Scientist: A phenylalanine sits between two aspartates on a strand of our target, an ABM domain-containing protein from Alphaproteobacteria. How does the 87-residue minibinder meet it?

Target: MVVREWQGRAEYDRRAVYPAHFHERVLPELRGTPGFLGAELLIADHGGEIEFKVMTRWESMDAIRSFAGDNLTKAVVEPGAIAALIDFDDQVTHYTLLESFWTMACN

Starting binder: RRRRYRLARQIEEILESGYRVRIYLFEGPDDPDRPPLIVVELEDEDGERYYLVFKDGEWTEYDDEVDAEDIIAVKERVARLFLEELQ

Colleague: The binder's first strand pairs with that strand around target F88, while its other strands cover the target helix carrying P79, I82 and A83. All structures and outcomes here are computed predictions, untested by experiment. Each variant is compared with the parent sequence, the best design so far.

Scientist: Binder R2 forms salt bridges with target E5 and D89, R6 with target D87, and K55 with target D90. Is R2S+R6N+K55L expected to increase affinity?

Colleague: No; a decrease is expected. Binder N6 still touches target D87, but S2 and L55 make no lasting contact. Losing those salt bridges probably hurts, though their individual shares are unknown.

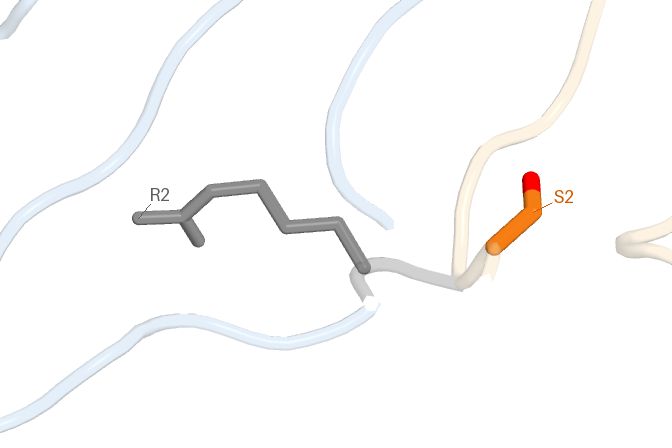
R2S, with no target residue near enough to draw; close-ups show old side chains gray, new ones orange and target residues blue. In every panel, a dashed line is a polar contact in that particular model; the discussion ignores those that don't recur across predictions.

Scientist: Binder R4 pairs with target D87 and D89, Y5 lies against target F88 and D90, and Y51 covers target P79 and G80. True or false: R4D+Y5L+Y51K weakens predicted binding.

Colleague: True, greatly, and no reliable complex emerges. Aspartate may repel the target's acidic strand, but the other substitutions could also contribute.

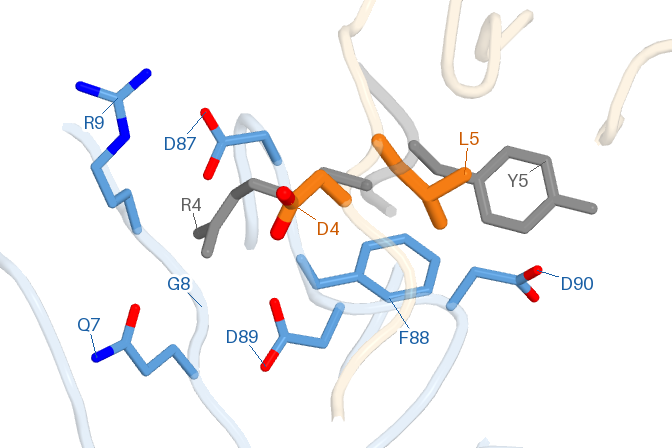
R4D and Y5L overlaid on the parent pose near target D87, F88, D89 and D90.

Scientist: Binder Y5 also makes a backbone hydrogen bond with target F88. Describe the predicted binding consequence of Y5R.

Colleague: None. Arginine keeps the backbone bond and packing and adds a salt bridge to target D90, which perhaps only offsets losing the ring. Tyrosine stays.

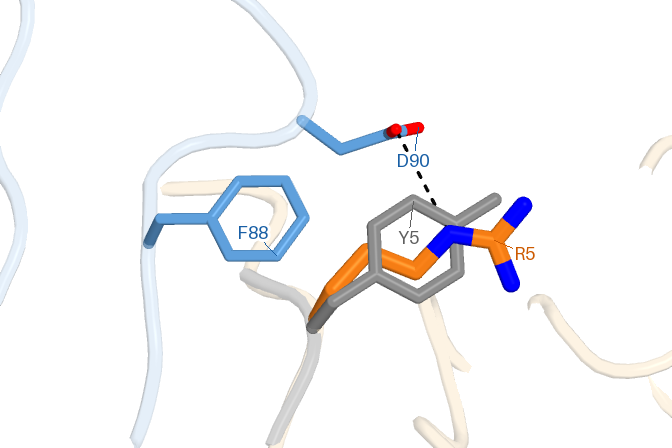
Y5R beside target F88 and D90.

Scientist: With Y5W at that same spot, does the modelled binder become less sticky?

Colleague: No, stickier, so Y5W enters the parent sequence. Tryptophan keeps the backbone bond and packing and hydrogen bonds to target D90. A broad ring with an NH donor seems to suit this spot, even though binder R6 loses its salt bridge to target D87.

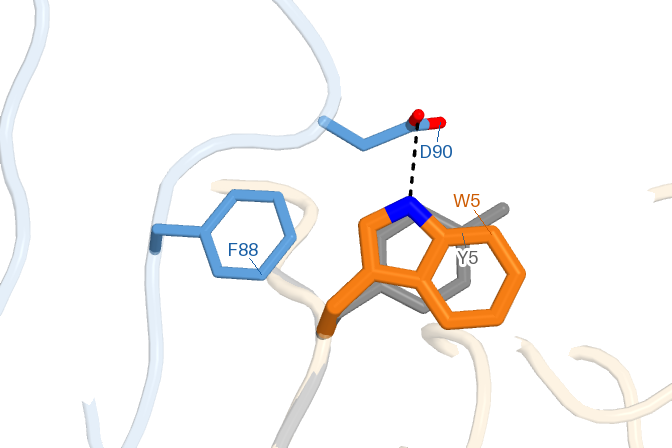
Y5W beside target F88 and D90.

Scientist: Binder F26 nestles against target I82, L85 and F88. Is F26K expected to increase affinity?

Colleague: No; a decrease is expected. Lysine touches target I82 and hydrogen bonds to the backbones of I82 and L85, but that apparently cannot replace a ring filling this hydrophobic patch.

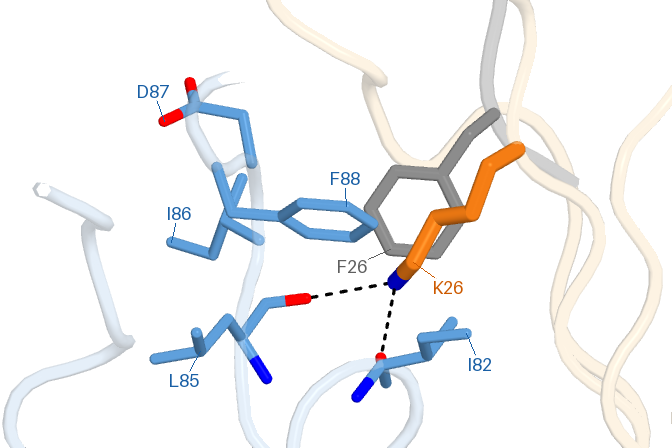
F26K among target I82, L85 and F88.

Scientist: Binder W5 bonds to target D90, R6 touches target D87, and Y51 rests on the target helix. True or false: with W5Y+R6K+Y51M, predicted binding falls below that of the parent sequence.

Colleague: True, far below, with no dependable placement of the binder. Undoing the tryptophan gain probably contributes, but the effects of the other two cannot be separated.

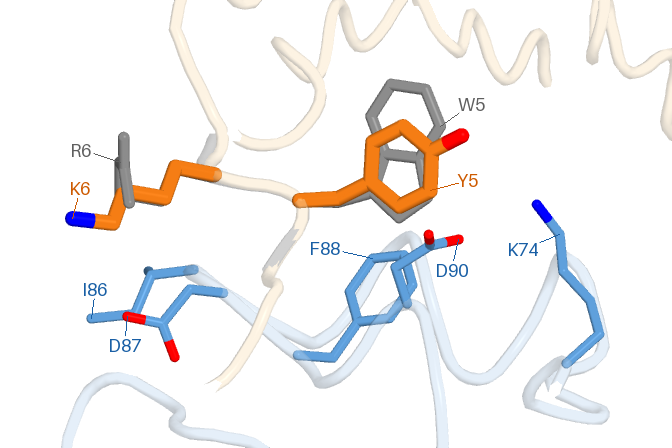
W5Y and R6K near target D87, F88 and D90.

Scientist: Return to binder F26, on the target's hydrophobic patch. What is the predicted consequence of F26G?

Colleague: Decline. It is a large one, leaving the binding arrangement uncertain. Glycine lacks even lysine's carbon chain, so it probably leaves a cavity and may loosen the binder's strand.

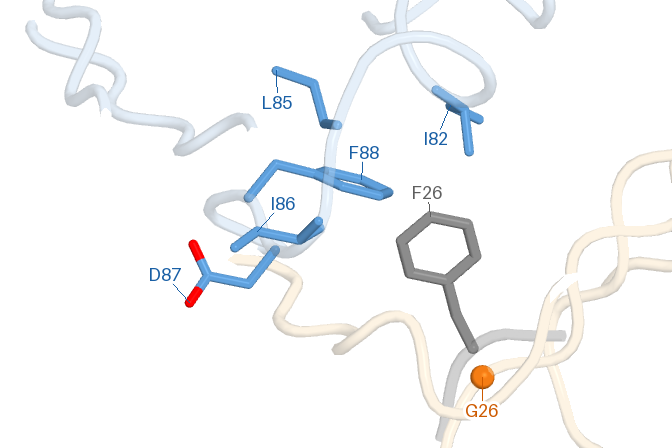
F26G overlaid on the parent pose near target I82, L85 and F88.

Scientist: Binder R34, in a loop, forms a salt bridge with target D90 but lies near the positive target K74. Does R34E make the modelled binder less sticky?

Colleague: No, about equally sticky, and R34 stays. Glutamate holds no lasting contact, while binder R3 picks up a salt bridge to target D90, possibly compensating.

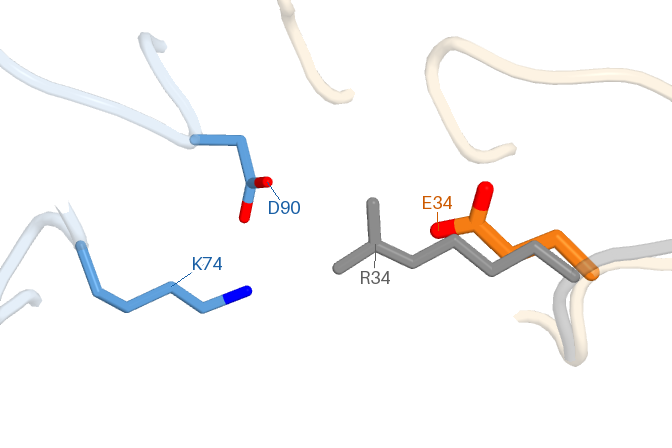
R34E near target K74 and D90.

Scientist: Binder L7 lies against target I86, and their backbones hydrogen bond. Is L7D expected to increase affinity?

Colleague: No; a large decrease is expected, without a trustworthy pose. Aspartate is a poor strand former and a poor partner for isoleucine, so both pairing and packing may suffer.

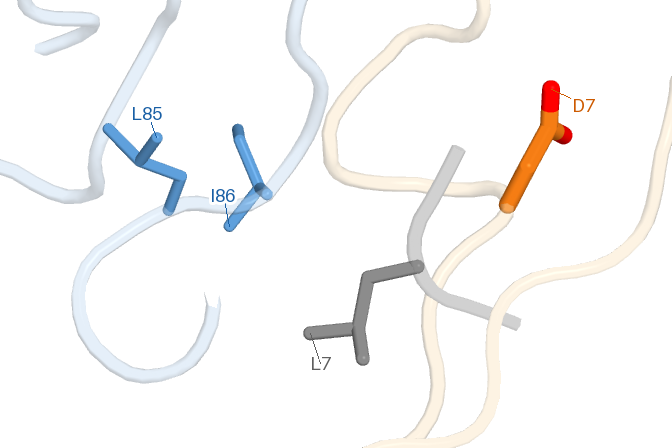
L7D overlaid on the parent pose beside target L85 and I86.

Scientist: R2Y+L7Y+Y51E changes the binder residues touching target E5 and D89, I86, and P79 and G80, respectively. True or false: it is predicted to bind less well.

Colleague: True, much less well, and no convincing complex forms. Lost salt bridges, crowding at the strand and a charge against the helix are all plausible causes.

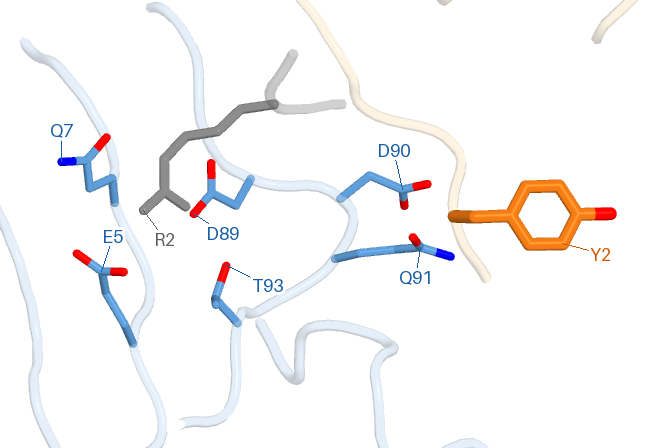
R2Y overlaid on the parent pose near target E5, Q7 and D89.

Scientist: Take binder Y51 alone, over target P79 and G80. Describe the predicted effect of Y51V.

Colleague: Decline. The drop is steep and the pose unreliable. Valine suits strands, but is probably too short to cover the helix as tyrosine does.

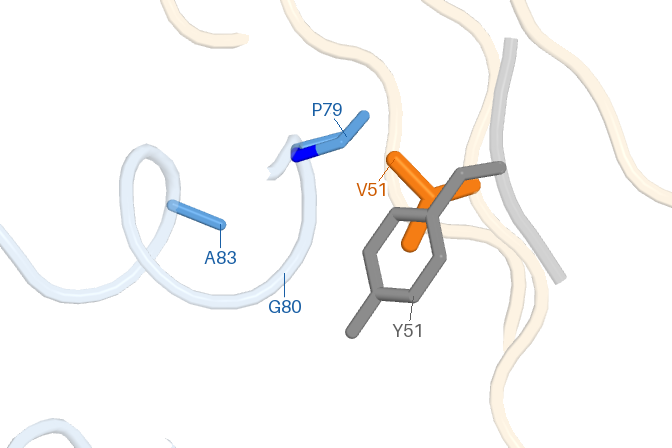
Y51V near target P79, G80 and A83.

Scientist: Binder E41 only grazes target A83. With E41R, is the binder predicted to become less sticky?

Colleague: Yes, less sticky. Arginine finds no stable partner, and binder F26 loses contact with target L85. The effect may be indirect; the contacts do not settle it.

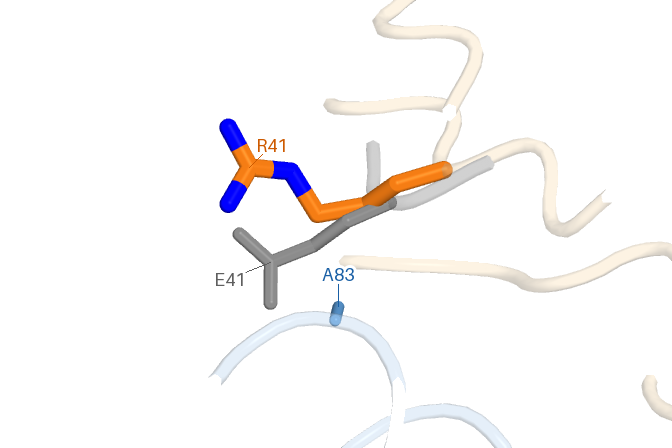
E41R near target A83.

Scientist: Is Y51D, replacing the binder's ring over target P79 and G80, expected to increase affinity?

Colleague: No; a large decrease is expected. Aspartate touches target P79 but no longer G80. Together with valine, this suggests that the proline and glycine surface favors a broad ring over a short side chain.

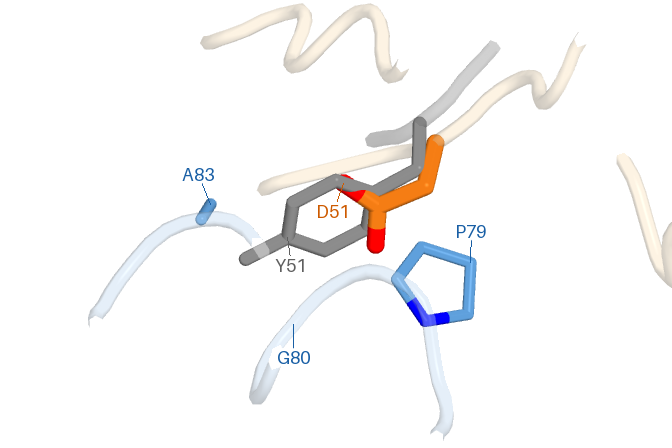
Y51D near target P79, G80 and A83.

Scientist: Binder W5 leans on target F88 and hydrogen bonds to D90. True or false: W5F lowers predicted affinity.

Colleague: True. Phenylalanine preserves the packing and backbone pairing, but its ring cannot donate the hydrogen bond to target D90, which likely explains the loss.

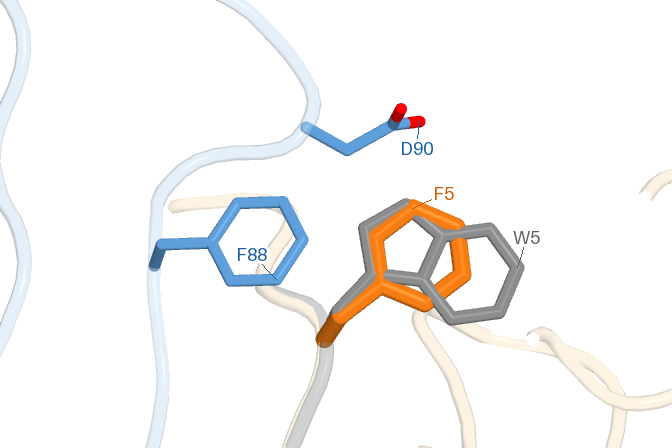
W5F beside target F88 and D90.

Scientist: Binder P29 brushes target D90, V39 touches target P79 and I82, and V53 touches that same proline. A verdict on the predicted effect of P29K+V39I+V53L?

Colleague: Decline. Binder K29 just reaches target D87, I39 keeps its partners, and L53 loses target P79. Larger side chains may fit poorly here, but no single substitution can be blamed.

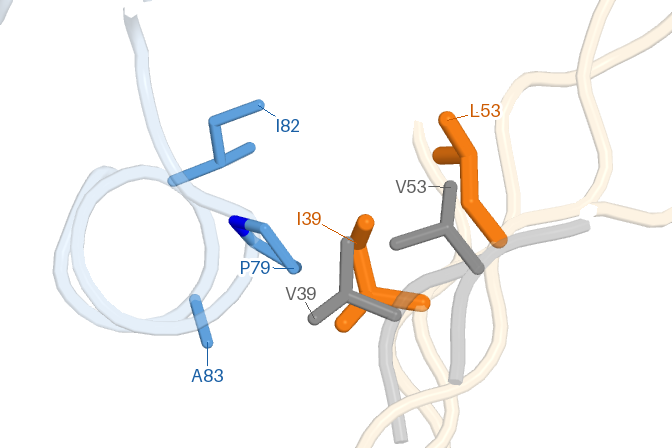
V39I and V53L near target P79, I82 and A83.

Scientist: Binder Y24 rests against target A83. Does Y24Q make the modelled binder less sticky?

Colleague: No, stickier, and Y24Q joins the parent sequence. Glutamine still touches target A83 and now hydrogen bonds to its backbone. That bond plausibly supplies the gain, although binder V39 loses contact with target P79.

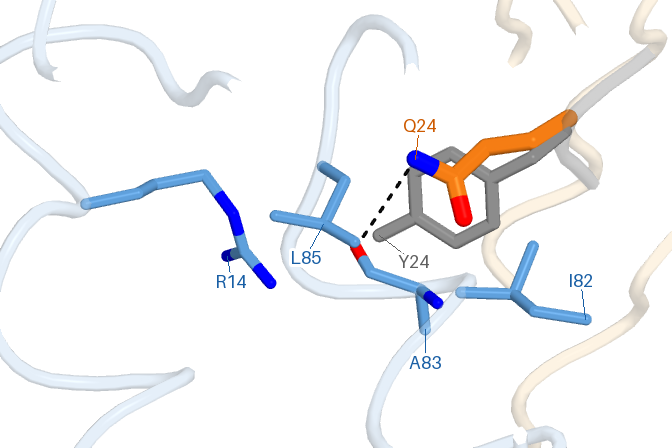
Y24Q near target R14, I82, A83 and L85.

Scientist: Binder R3 has a backbone bond and salt bridge with target D90 and touches Q91; binder V21 and H62's predecessor, Y62, now have no lasting target contacts. Is R3P+V21A+Y62H expected to increase affinity?

Colleague: Yes, an increase is expected, and all three carry forward. Proline keeps the backbone bond and target Q91 contact without the salt bridge, while the other two remain uninvolved. Proline might stiffen the loop, but the contacts do not explain the gain or assign credit.

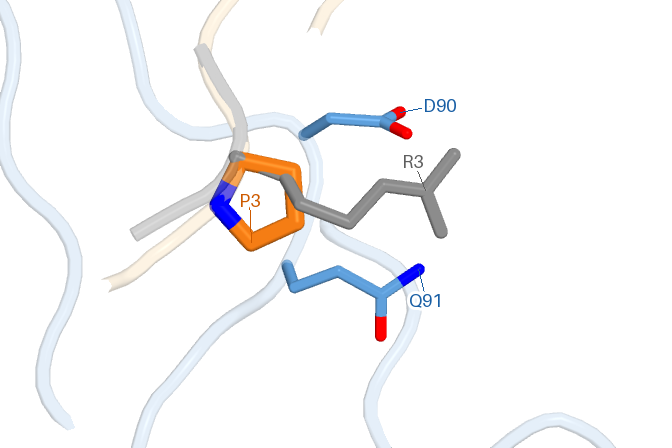
R3P beside target D90 and Q91.

Scientist: In this new parent sequence, binder W5 still meets target F88 and D90. True or false: W5F weakens predicted binding here.

Colleague: True. Again the packing survives while the hydrogen bond to target D90 disappears, supporting a role for tryptophan's NH.

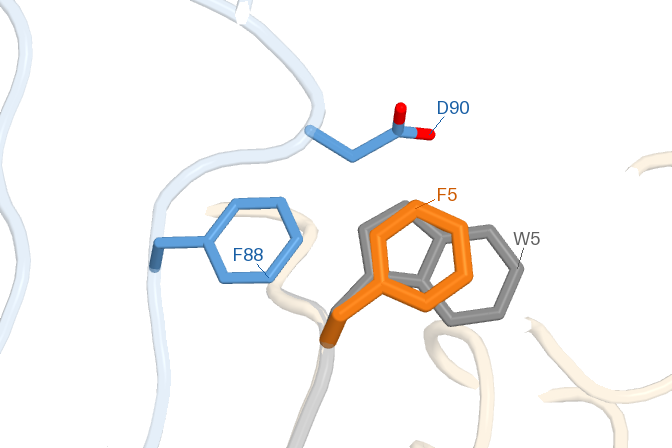
W5F in the updated binder, beside target F88 and D90.

Scientist: Which design comes out best overall?

Colleague: The one carrying R3P+Y5W+V21A+Y24Q+Y62H. It is predicted to bind far better than the start, with a confidently modelled interface.

Final binder: RRPRWRLARQIEEILESGYRARIQLFEGPDDPDRPPLIVVELEDEDGERYYLVFKDGEWTEHDDEVDAEDIIAVKERVARLFLEELQ

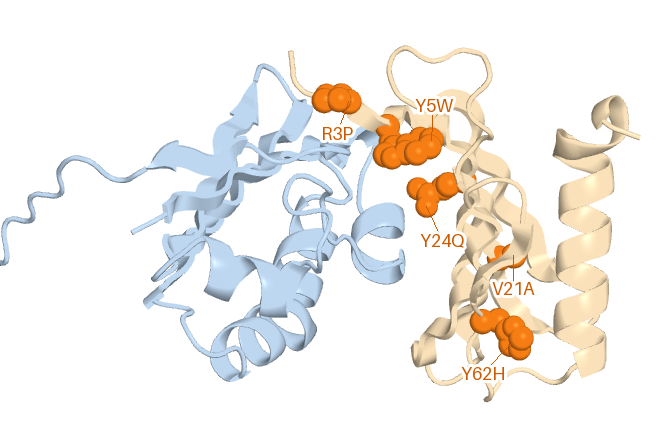
The final complex, with the target pale blue, the binder pale orange and side chains changed from the start as orange spheres.

Scientist: So what does this target want from a binder?

Colleague: The predictions favor backbone pairing from binder positions 3, 5 and 7 to target D90, F88 and I86. Tryptophan does best among the residues tried at 5, combining packing with a hydrogen bond, and leucine suits 7. Binder arginines 2, 4 and 6 complement target E5, D87 and D89, though they are changed only in combinations.

Around the target helix, the predictions favor binder F26 on the hydrophobic patch, Y51 over target P79 and G80, and Q24 bonding to the backbone of target A83. They argue against short side chains at binder position 51, lysine or glycine at 26, aspartate at 7 and arginine at 41. New polar contacts appear most useful when the existing packing survives.